Antibody mutations against an Omnitrophota RNA-binding protein

A helix-borne lysine, with its long hydrocarbon stem and charged tip, marks the site studied here. The target is an RNA-binding protein, or possibly one domain of it, from an unclassified Candidatus Omnitrophota organism, and the binder is an antibody Fv. All structures and binding effects are computed, and none has been checked by experiment.

Target: MTRKKGKKPEEIGLIISQVIKKLDTKTHGSIEEIVQAWHNAVEAKAISHTKPVAIKKNILTIEVDSSTWLYMLSLKKKNTLLKMQKALGKEKIKDIRFRMGEIM

Starting antibody: VH: EVQLQQSGPELVQPGASVKISCKTSGYTDIIGSIHWVKQSHGKSLEWIGGIVVRSGRASYKQSFKDKATLTVDKSSSTAYMELNSLTSEDSAVYYCATTDFDYWGQGTLVTVSA VL: DILLTQSPAILSVSPGERVSFSCRASQSVRFSLHWFQQRINGSPRLLIEYINRSSSGIPSRFSGSGSGTDFTLTINSVESEDIADYYCQQRYQLPLTFGSGTKLEIK

The predicted pose of the binder on its target:
Amino acid sequence: MTRKKGKKPEEIGLIISQVIKKLDTKTHGSIEEIVQAWHNAVEAKAISHTKPVAIKKNILTIEVDSSTWLYMLSLKKKNTLLKMQKALGKEKIKDIRFRMGEIM
Amino acid sequence: EVQLQQSGPELVQPGASVKISCKTSGYTDIIGSIHWVKQSHGKSLEWIGGIVVRSGRASYKQSFKDKATLTVDKSSSTAYMELNSLTSEDSAVYYCATTDFDYWGQGTLVTVSA
Amino acid sequence: DILLTQSPAILSVSPGERVSFSCRASQSVRFSLHWFQQRINGSPRLLIEYINRSSSGIPSRFSGSGSGTDFTLTINSVESEDIADYYCQQRYQLPLTFGSGTKLEIK
């Protein structure tokens, strides 16, 4: 059962919930694993400033709320990717891409 | 280190408006959003809303949508909350806080007297 | 809205005792459950993020645990400076919500 119509465009909390649902488009049991792996792969402060928004062709897109956080996470990308791959398998995550976004 | 300095206490009459400021200093380019929280005397914390600093987009708890207006002035690194049509139920301490709530302002006491 | 229910409303313990604060969510908040301390006349202070991650400068006697809807803050050996109100918060879904709080008293 998917709630897609009637959502209020200004509700930022629904954006977080929609991201979680979008991450489950390919493999039903992997959304919780991806979110858990991300949570474990980065520091707590990074979690608050990042948002997983999509996974396409095994590339995980993460929105980041500042250019400073984007830069710091990009410097650590190889180590973060290795942690994600160890948790999920190389077949499920091949790369991480960061872009600017908004996080409430 | 990030610091949030709020404007001083307000004593106002019912029906008036008040505008509370929250000036940020230190590492301000890492602050994504500013949140506002109400605490009535001896009661729990209630989220009013938050504003994304970069875009000025605000979100509100439904009960505050017609009560509070959030704005940000990026040039002065100051967030504002305006409360309108004040009643005695609006008497509280109001806090601002950063995105992950690791930094809080000192609080602004608003007292609405008859 | 996600309701956070804290129990008990008041905890009264002796110095050095272990104490636990309960927070229950009306629905899953995943990992986005956080704990705050508020001393008299003070602003809230972030203690624990994401269930079990200590904030900077927080004494090691504070720890968090739980999952899904049932969460616990624990002080391993209570000190007099721990006299405060304690709140849980969820940031999984808007509107953000806080629990009703638990007051810690020292005998």

The prefixes H: and L: mark the antibody's heavy and light chains, each numbered sequentially, and unprefixed residues belong to the target. Each variant is built on and compared with the incumbent, the best design so far, which is initially the starting antibody.

1. Could L:E49D + L:Y92R strengthen binding? No, predicted binding falls sharply, and the incumbent stays. Framework residue L:Glu49 forms a salt bridge with Lys45, while L:Tyr92 in CDR-L3 rests against Ile20. The variant cannot be placed reliably. Aspartate may be too short to reach the lysine, and arginine may suit a hydrophobic neighbor poorly.

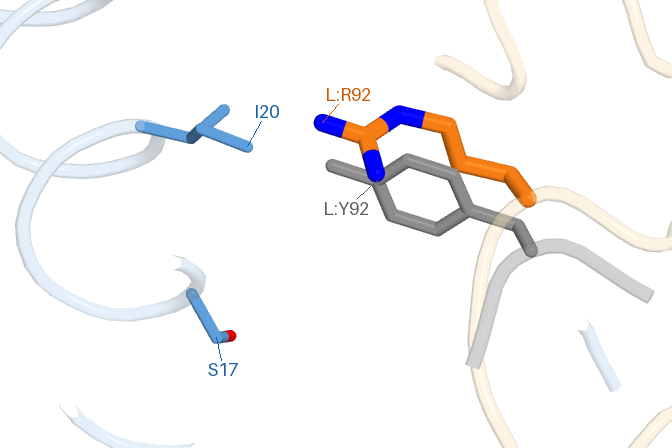
L:Y92R near Ser17 and Ile20, with the old side chain gray, the new one orange and target residues blue. The close-ups each come from a single predicted structure, whose polar contacts are dashed; the description keeps to bonds found in a majority of the models.

2. Is H:D100L + L:L94M expected to keep, gain or lose binding? It is predicted to lose a great deal and is dropped. In the incumbent, H:Asp100 of CDR-H3 pairs with Lys45 and lies against Ser48, and L:Leu94 of CDR-L3 contacts Gly13 and Met104. No dependable complex emerges. Leucine may crowd the polar spot at H:100, though the methionine could also be responsible.

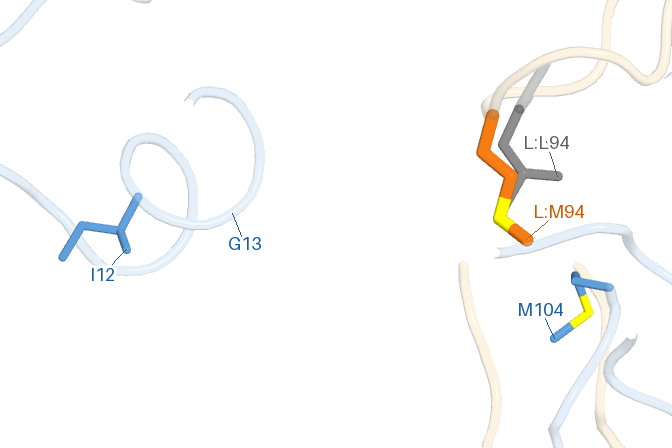
L:L94M beside Ile12, Gly13 and Met104.

3. How does L:F31L + L:Y50E change binding? It severely erodes predicted binding and is set aside. L:Phe31 in CDR-L1 leans on Gln36, while L:Tyr50 in CDR-L2 covers His39, Ala44 and Ile47 and hydrogen-bonds to Ser48. The variant's placement is uncertain. Two rings disappear, and glutamate plausibly makes a poor partner for the nonpolar Ala44 and Ile47.

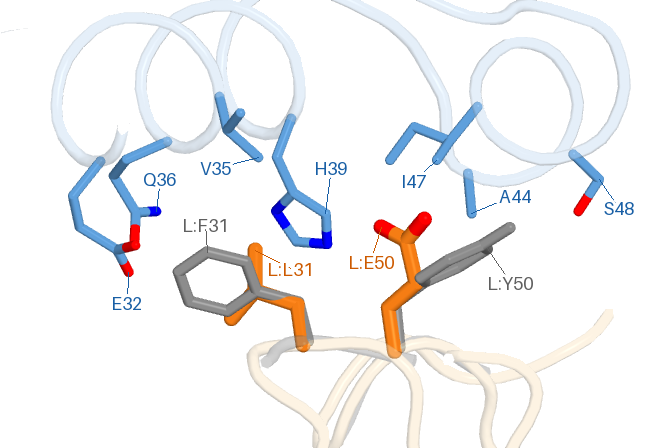
L:Y50E and L:F31L laid onto the earlier pose, near Gln36, His39, Ala44, Ile47 and Ser48.

4. Could H:I51D + L:Y50F improve affinity? No, the prediction is far worse, with no trustworthy arrangement, and neither mutation is kept. Phenylalanine retains the ring of L:Tyr50 but lacks a hydroxyl to offer Ser48. H:Ile51 only grazes Met104, yet a charge there might disturb CDR-H2 itself, so the loss cannot be assigned to the hydroxyl alone.

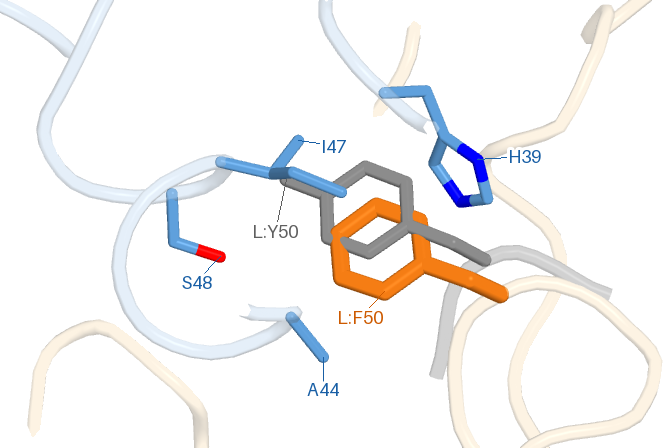
L:Y50F among His39, Ala44, Ile47 and Ser48.

5. Should H:V52I + L:L96F keep, gain or lose binding? It is predicted to gain and becomes the incumbent. In CDR-H2, H:Val52 contacts Glu102, and the longer isoleucine also reaches Met104. In CDR-L3, L:Leu96 has no steady partner, whereas phenylalanine brushes Met104. The pose shifts and H:Ser33 loses its hydrogen bond to the Ile103 backbone, but added nonpolar contact around the methionine may outweigh this.

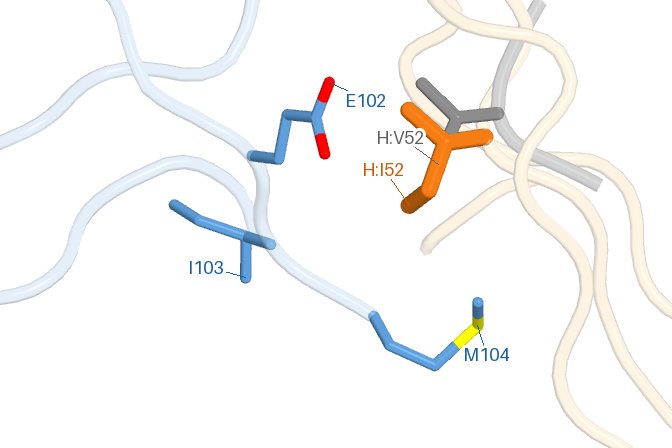
H:V52I beside Glu102, Ile103 and Met104.

6. What does H:I30W + H:D100S do to binding? It boosts predicted binding, and both mutations are carried forward. H:Ile30 in CDR-H1 sits against Thr68 and Trp69, and tryptophan extends that contact to Met72. H:Asp100, which by now only rests on Ser48, becomes a serine that skims Lys45 and Ser48. A broad ring on a largely hydrophobic patch is a plausible explanation, although the serine may contribute.

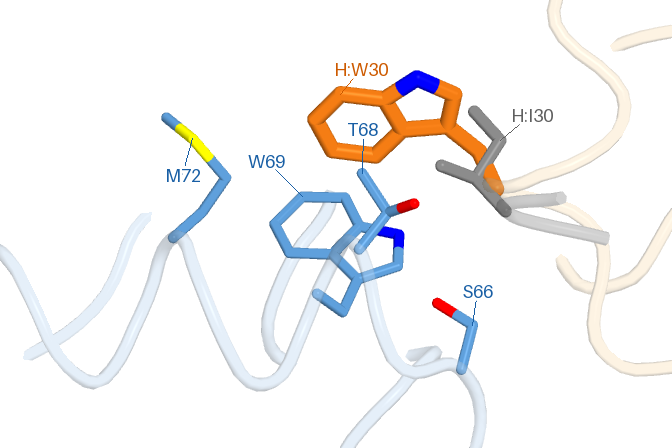
H:I30W with Ser66, Thr68, Trp69 and Met72.

7. Could H:G32R + L:R53Y tighten binding? No, modeled binding is much weaker, so the incumbent stands. H:Gly32 in CDR-H1 lies just within reach of His49 and Asp65. L:Arg53 in CDR-L2 hydrogen-bonds to the backbones of His39 and Val42 and lies along Ala44. No convincing complex forms. Arginine may not fit in the glycine's place, and tyrosine lacks arginine's multiple hydrogen-bond donors.

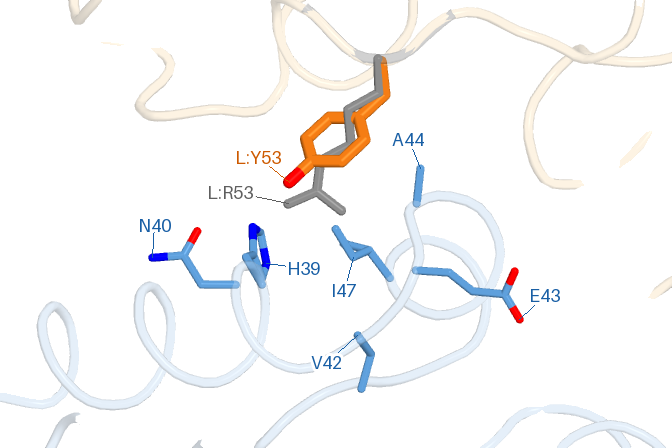
L:R53Y laid onto the earlier pose, near His39, Val42 and Ala44.

8. Is H:S33A + H:R57Q expected to keep, gain or lose binding? A loss is predicted, and it is discarded. In CDR-H1, serine lightly touches Ile103, and alanine adds only a faint contact with Met104. In CDR-H2, H:Arg57 forms a salt bridge with Glu102, whereas neutral glutamine merely grazes Glu102 and Met104. H:Arg54 also leaves Met100. The missing charge pair is the likeliest cause.

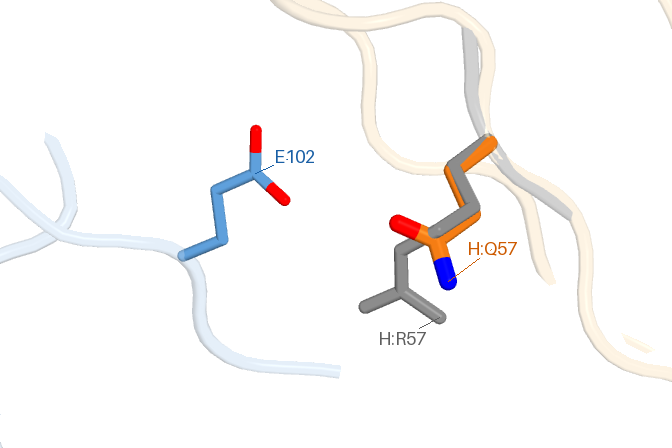
H:R57Q and Glu102, with the old binder laid onto the new pose.

9. How does H:W30I + H:G32N affect binding? It weakens predicted binding and is not kept. Isoleucine only brushes His49 and Trp69, giving up the tryptophan's spread across Thr68, Trp69 and Met72. Asparagine gains hydrogen bonds to His49 and Asp65, and H:Ser100 gains one to Lys45, but H:Arg54 loses Met100 and L:Arg91 loses its bond to Ser48. The new polar contacts apparently cannot offset these losses.

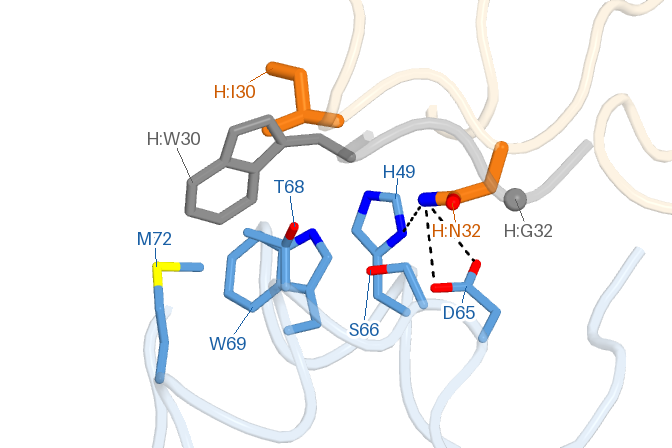
H:W30I and H:G32N near His49, Asp65, Thr68, Trp69 and Met72.

10. Could H:S33M + L:S55W raise affinity? No, predicted affinity drops steeply, and the incumbent remains. Both serines make only glancing contacts, H:Ser33 with Ile103 and L:Ser55, in CDR-L2, with Lys45. The variant finds no reliable fit. Light contact need not mean spare room, and either bulky replacement might clash.

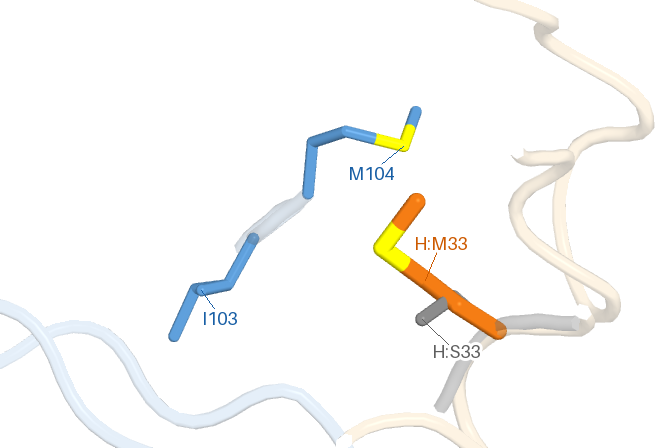
H:S33M laid onto the earlier pose, beside Ile103 and Met104.

11. Will H:S33Q + L:Y50K keep, gain or lose binding? It is expected to lose heavily and is dropped. L:Tyr50 lies against Ala44 and Ile47 and bonds to Ser48, while H:Ser33 just meets Ile103. The variant's position is unresolved. Lysine would put a charge against nonpolar side chains, and glutamine may be too large for H:33.

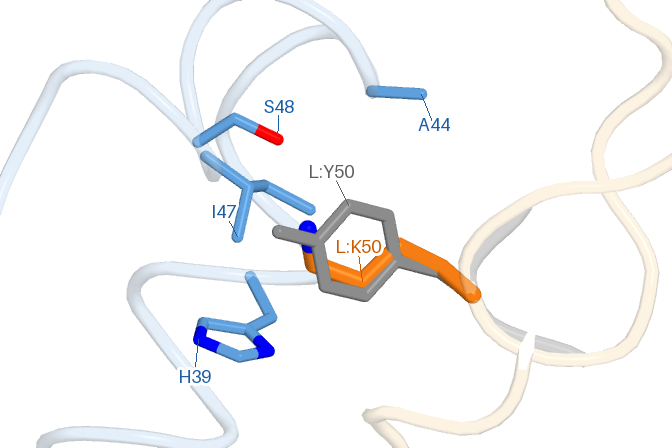
L:Y50K laid onto the earlier pose, near His39, Ala44, Ile47 and Ser48.

12. What effect does H:G32D + L:R91S have on binding? It greatly erodes computed binding, leaving the incumbent in place. H:Gly32 sits near His49 and Asp65, and L:Arg91 in CDR-L3 hydrogen-bonds to Ser48. No credible complex results. Unlike the neutral asparagine tried earlier, aspartate may repel Asp65, while serine is probably too short to reach Ser48.

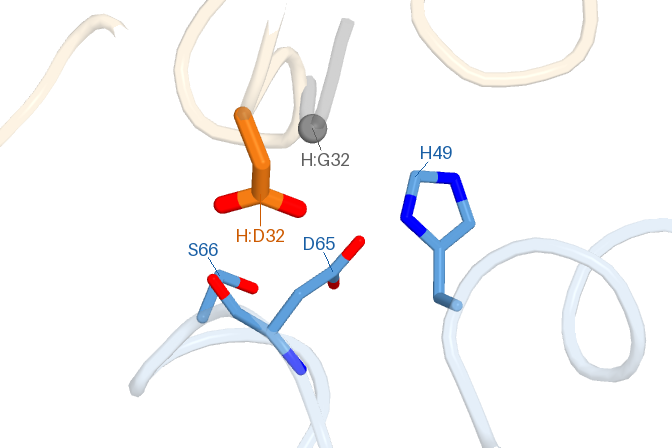
H:G32D near His49, Asp65 and Ser66.

13. Could H:W30L + L:Y50L enhance binding? No, it reduces predicted binding and is set aside. H:Leu30 keeps Thr68 and Trp69 but misses Met72. L:Leu50 contacts His39 and Ile47 but gives up Ala44 and the Ser48 hydrogen bond. L:Glu49 and L:Arg53 also slip off Ala44, and L:Arg91 releases Ser48. Leucine seems to supply hydrophobicity without the reach of either ring.

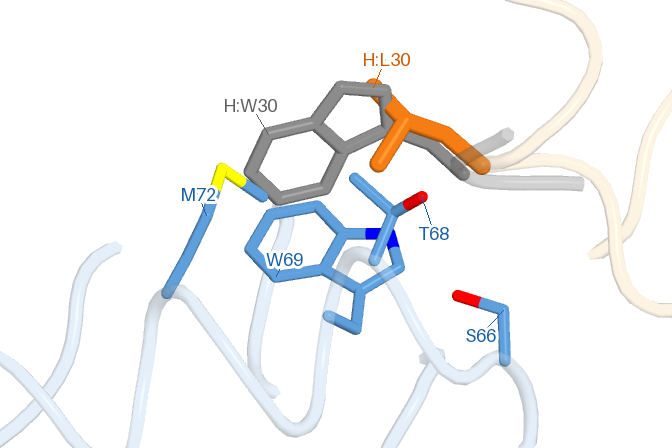
H:W30L near Thr68, Trp69 and Met72, with the old binder laid onto the new pose.

14. Is L:E49M + L:S55D expected to keep, gain or lose binding? It is predicted to gain and becomes the incumbent. L:Glu49 contacts Ala44 and pairs with Lys45, which L:Ser55 only skims. Afterward, methionine lies against both Ala44 and Lys45, and L:Asp55 supplies the salt bridge. The two may work together, one covering the lysine's stem and the other meeting its charge.

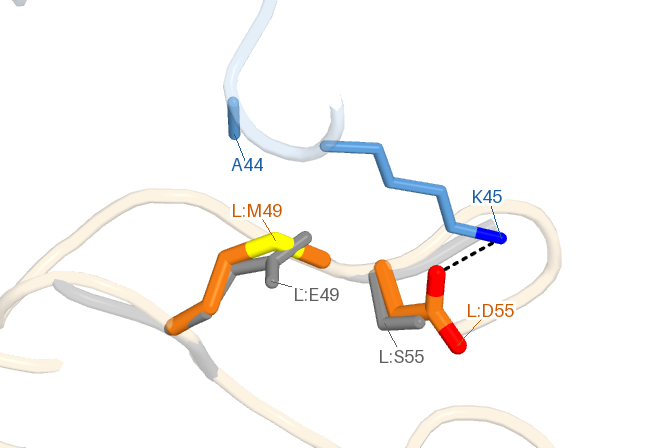
L:E49M and L:S55D at Ala44 and Lys45, with the old binder laid onto the new pose.

15. How does H:S100A + L:R30T alter binding? It leaves predicted binding about level, so the incumbent stays. Alanine grazes Ser48 just as serine does. In CDR-L1, threonine has no steady partner, losing the hydrogen bond to His28 and the salt bridge to Glu32 made by L:Arg30. The contacts do not explain why this costs so little.

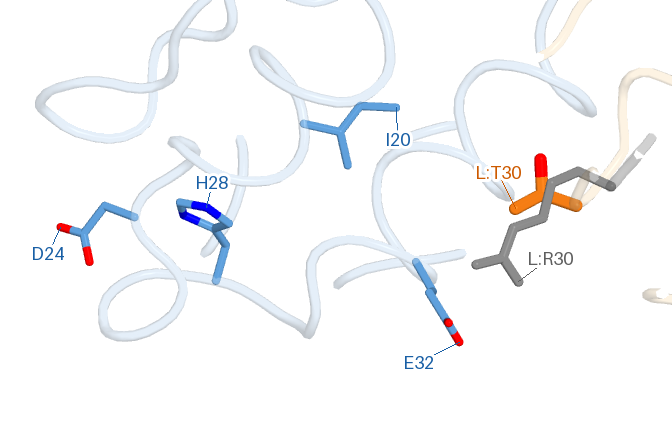
L:R30T near Asp24, His28 and Glu32.

16. Could H:S33L + H:I52D strengthen binding? No, the prediction is much poorer, with no dependable placement, and the variant is discarded. H:Ile52 nestles against Glu102 and Met104, so aspartate would replace nonpolar contact with a charge beside another acid. Leucine may also crowd the space between H:33 and Ile103.

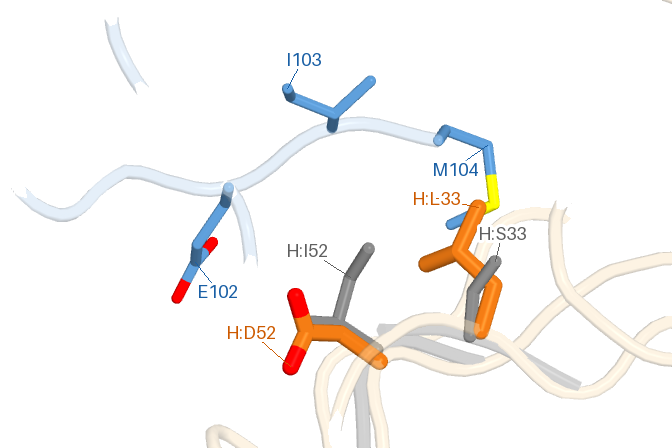
H:I52D and H:S33L laid onto the earlier pose, near Glu102, Ile103 and Met104.

17. Should L:Y50H + L:R53Q keep, gain or lose binding? It is predicted to lose and is not kept. Histidine preserves the Ile47 contact but not tyrosine's hydrogen bonds to the side chain and backbone of Ser48. Glutamine stays against Ala44 but drops arginine's bonds to the His39 and Val42 backbones. Both replacements are polar, yet perhaps too short to reach those partners.

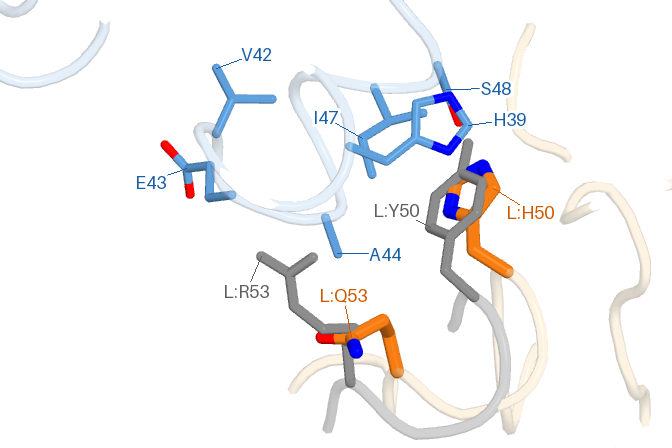
L:Y50H and L:R53Q near His39, Val42, Ala44, Ile47 and Ser48.

18. What does H:R57L + H:D102E do to binding? It sharply erodes predicted binding, and the incumbent stands. Leucine gives up the Glu102 salt bridge and contacts Lys4 instead. In CDR-H3, H:Glu102 lies against Lys45 and pairs with it as aspartate does, but L:Met49 and L:Asp55 lose that lysine, and L:Tyr50 loses its bond to the Ser48 backbone. Either the missing arginine or the longer acid could unsettle this network.

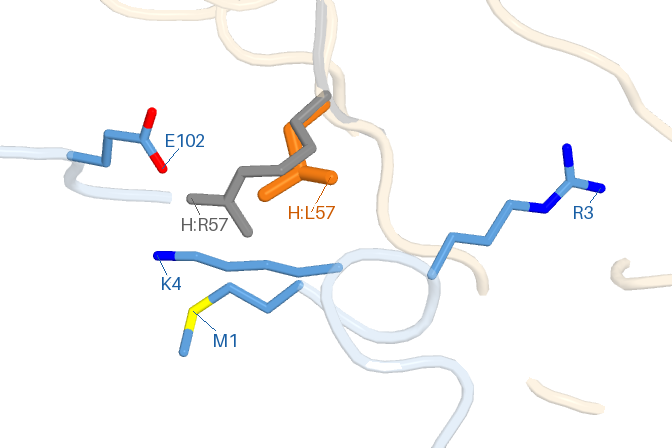
H:R57L with Met1, Arg3, Lys4 and Glu102, the old binder laid onto the new pose.

The best design overall is variant 14, which carries H:I30W + H:V52I + H:D100S + L:E49M + L:S55D + L:L96F. Its interface is modeled with confidence, and its predicted binding is far better than the starting antibody's.

Final antibody: VH: EVQLQQSGPELVQPGASVKISCKTSGYTDWIGSIHWVKQSHGKSLEWIGGIIVRSGRASYKQSFKDKATLTVDKSSSTAYMELNSLTSEDSAVYYCATTSFDYWGQGTLVTVSA VL: DILLTQSPAILSVSPGERVSFSCRASQSVRFSLHWFQQRINGSPRLLIMYINRSDSGIPSRFSGSGSGTDFTLTINSVESEDIADYYCQQRYQLPFTFGSGTKLEIK

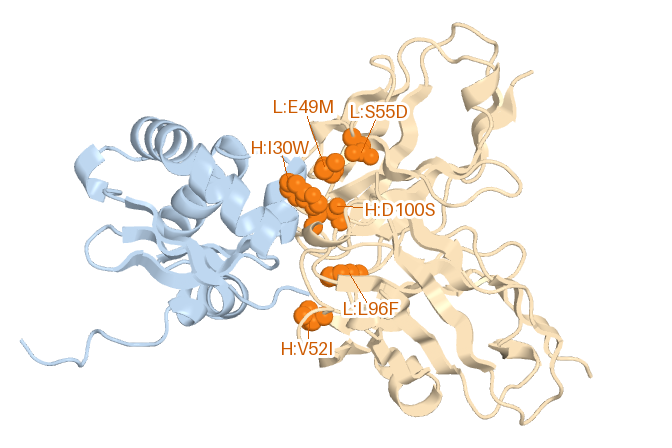
The final complex, with the target pale blue, the binder pale orange and side chains that differ from the start as orange spheres.

Because the mutations come in pairs, the preferences at single positions are inferences. Around Lys45, the predictions favor aspartates at H:102 and L:55 for the charge and methionine at L:49 for the stem and neighboring Ala44. Nearby, they favor tyrosine at L:50 for Ile47 and Ser48, and arginine at L:53 for the His39 and Val42 backbones.

At the target's C-terminal end, they favor arginine at H:57 opposite Glu102 and nonpolar residues around Met104, namely H:Ile52, L:Leu94 and possibly L:Phe96. Tryptophan is preferred at H:30, facing the patch of Thr68, Trp69 and Met72, although only its Thr68 contact is evident in the final model. Serine or alanine appears to suit H:100, and the charge at L:30 seems dispensable.

The predictions argue against bulk at H:32, H:33 and H:100, acids facing Asp65 or Glu102, and replacements that give up the hydrogen bonds of L:Tyr50 and L:Arg53 or the salt bridge of H:Arg57.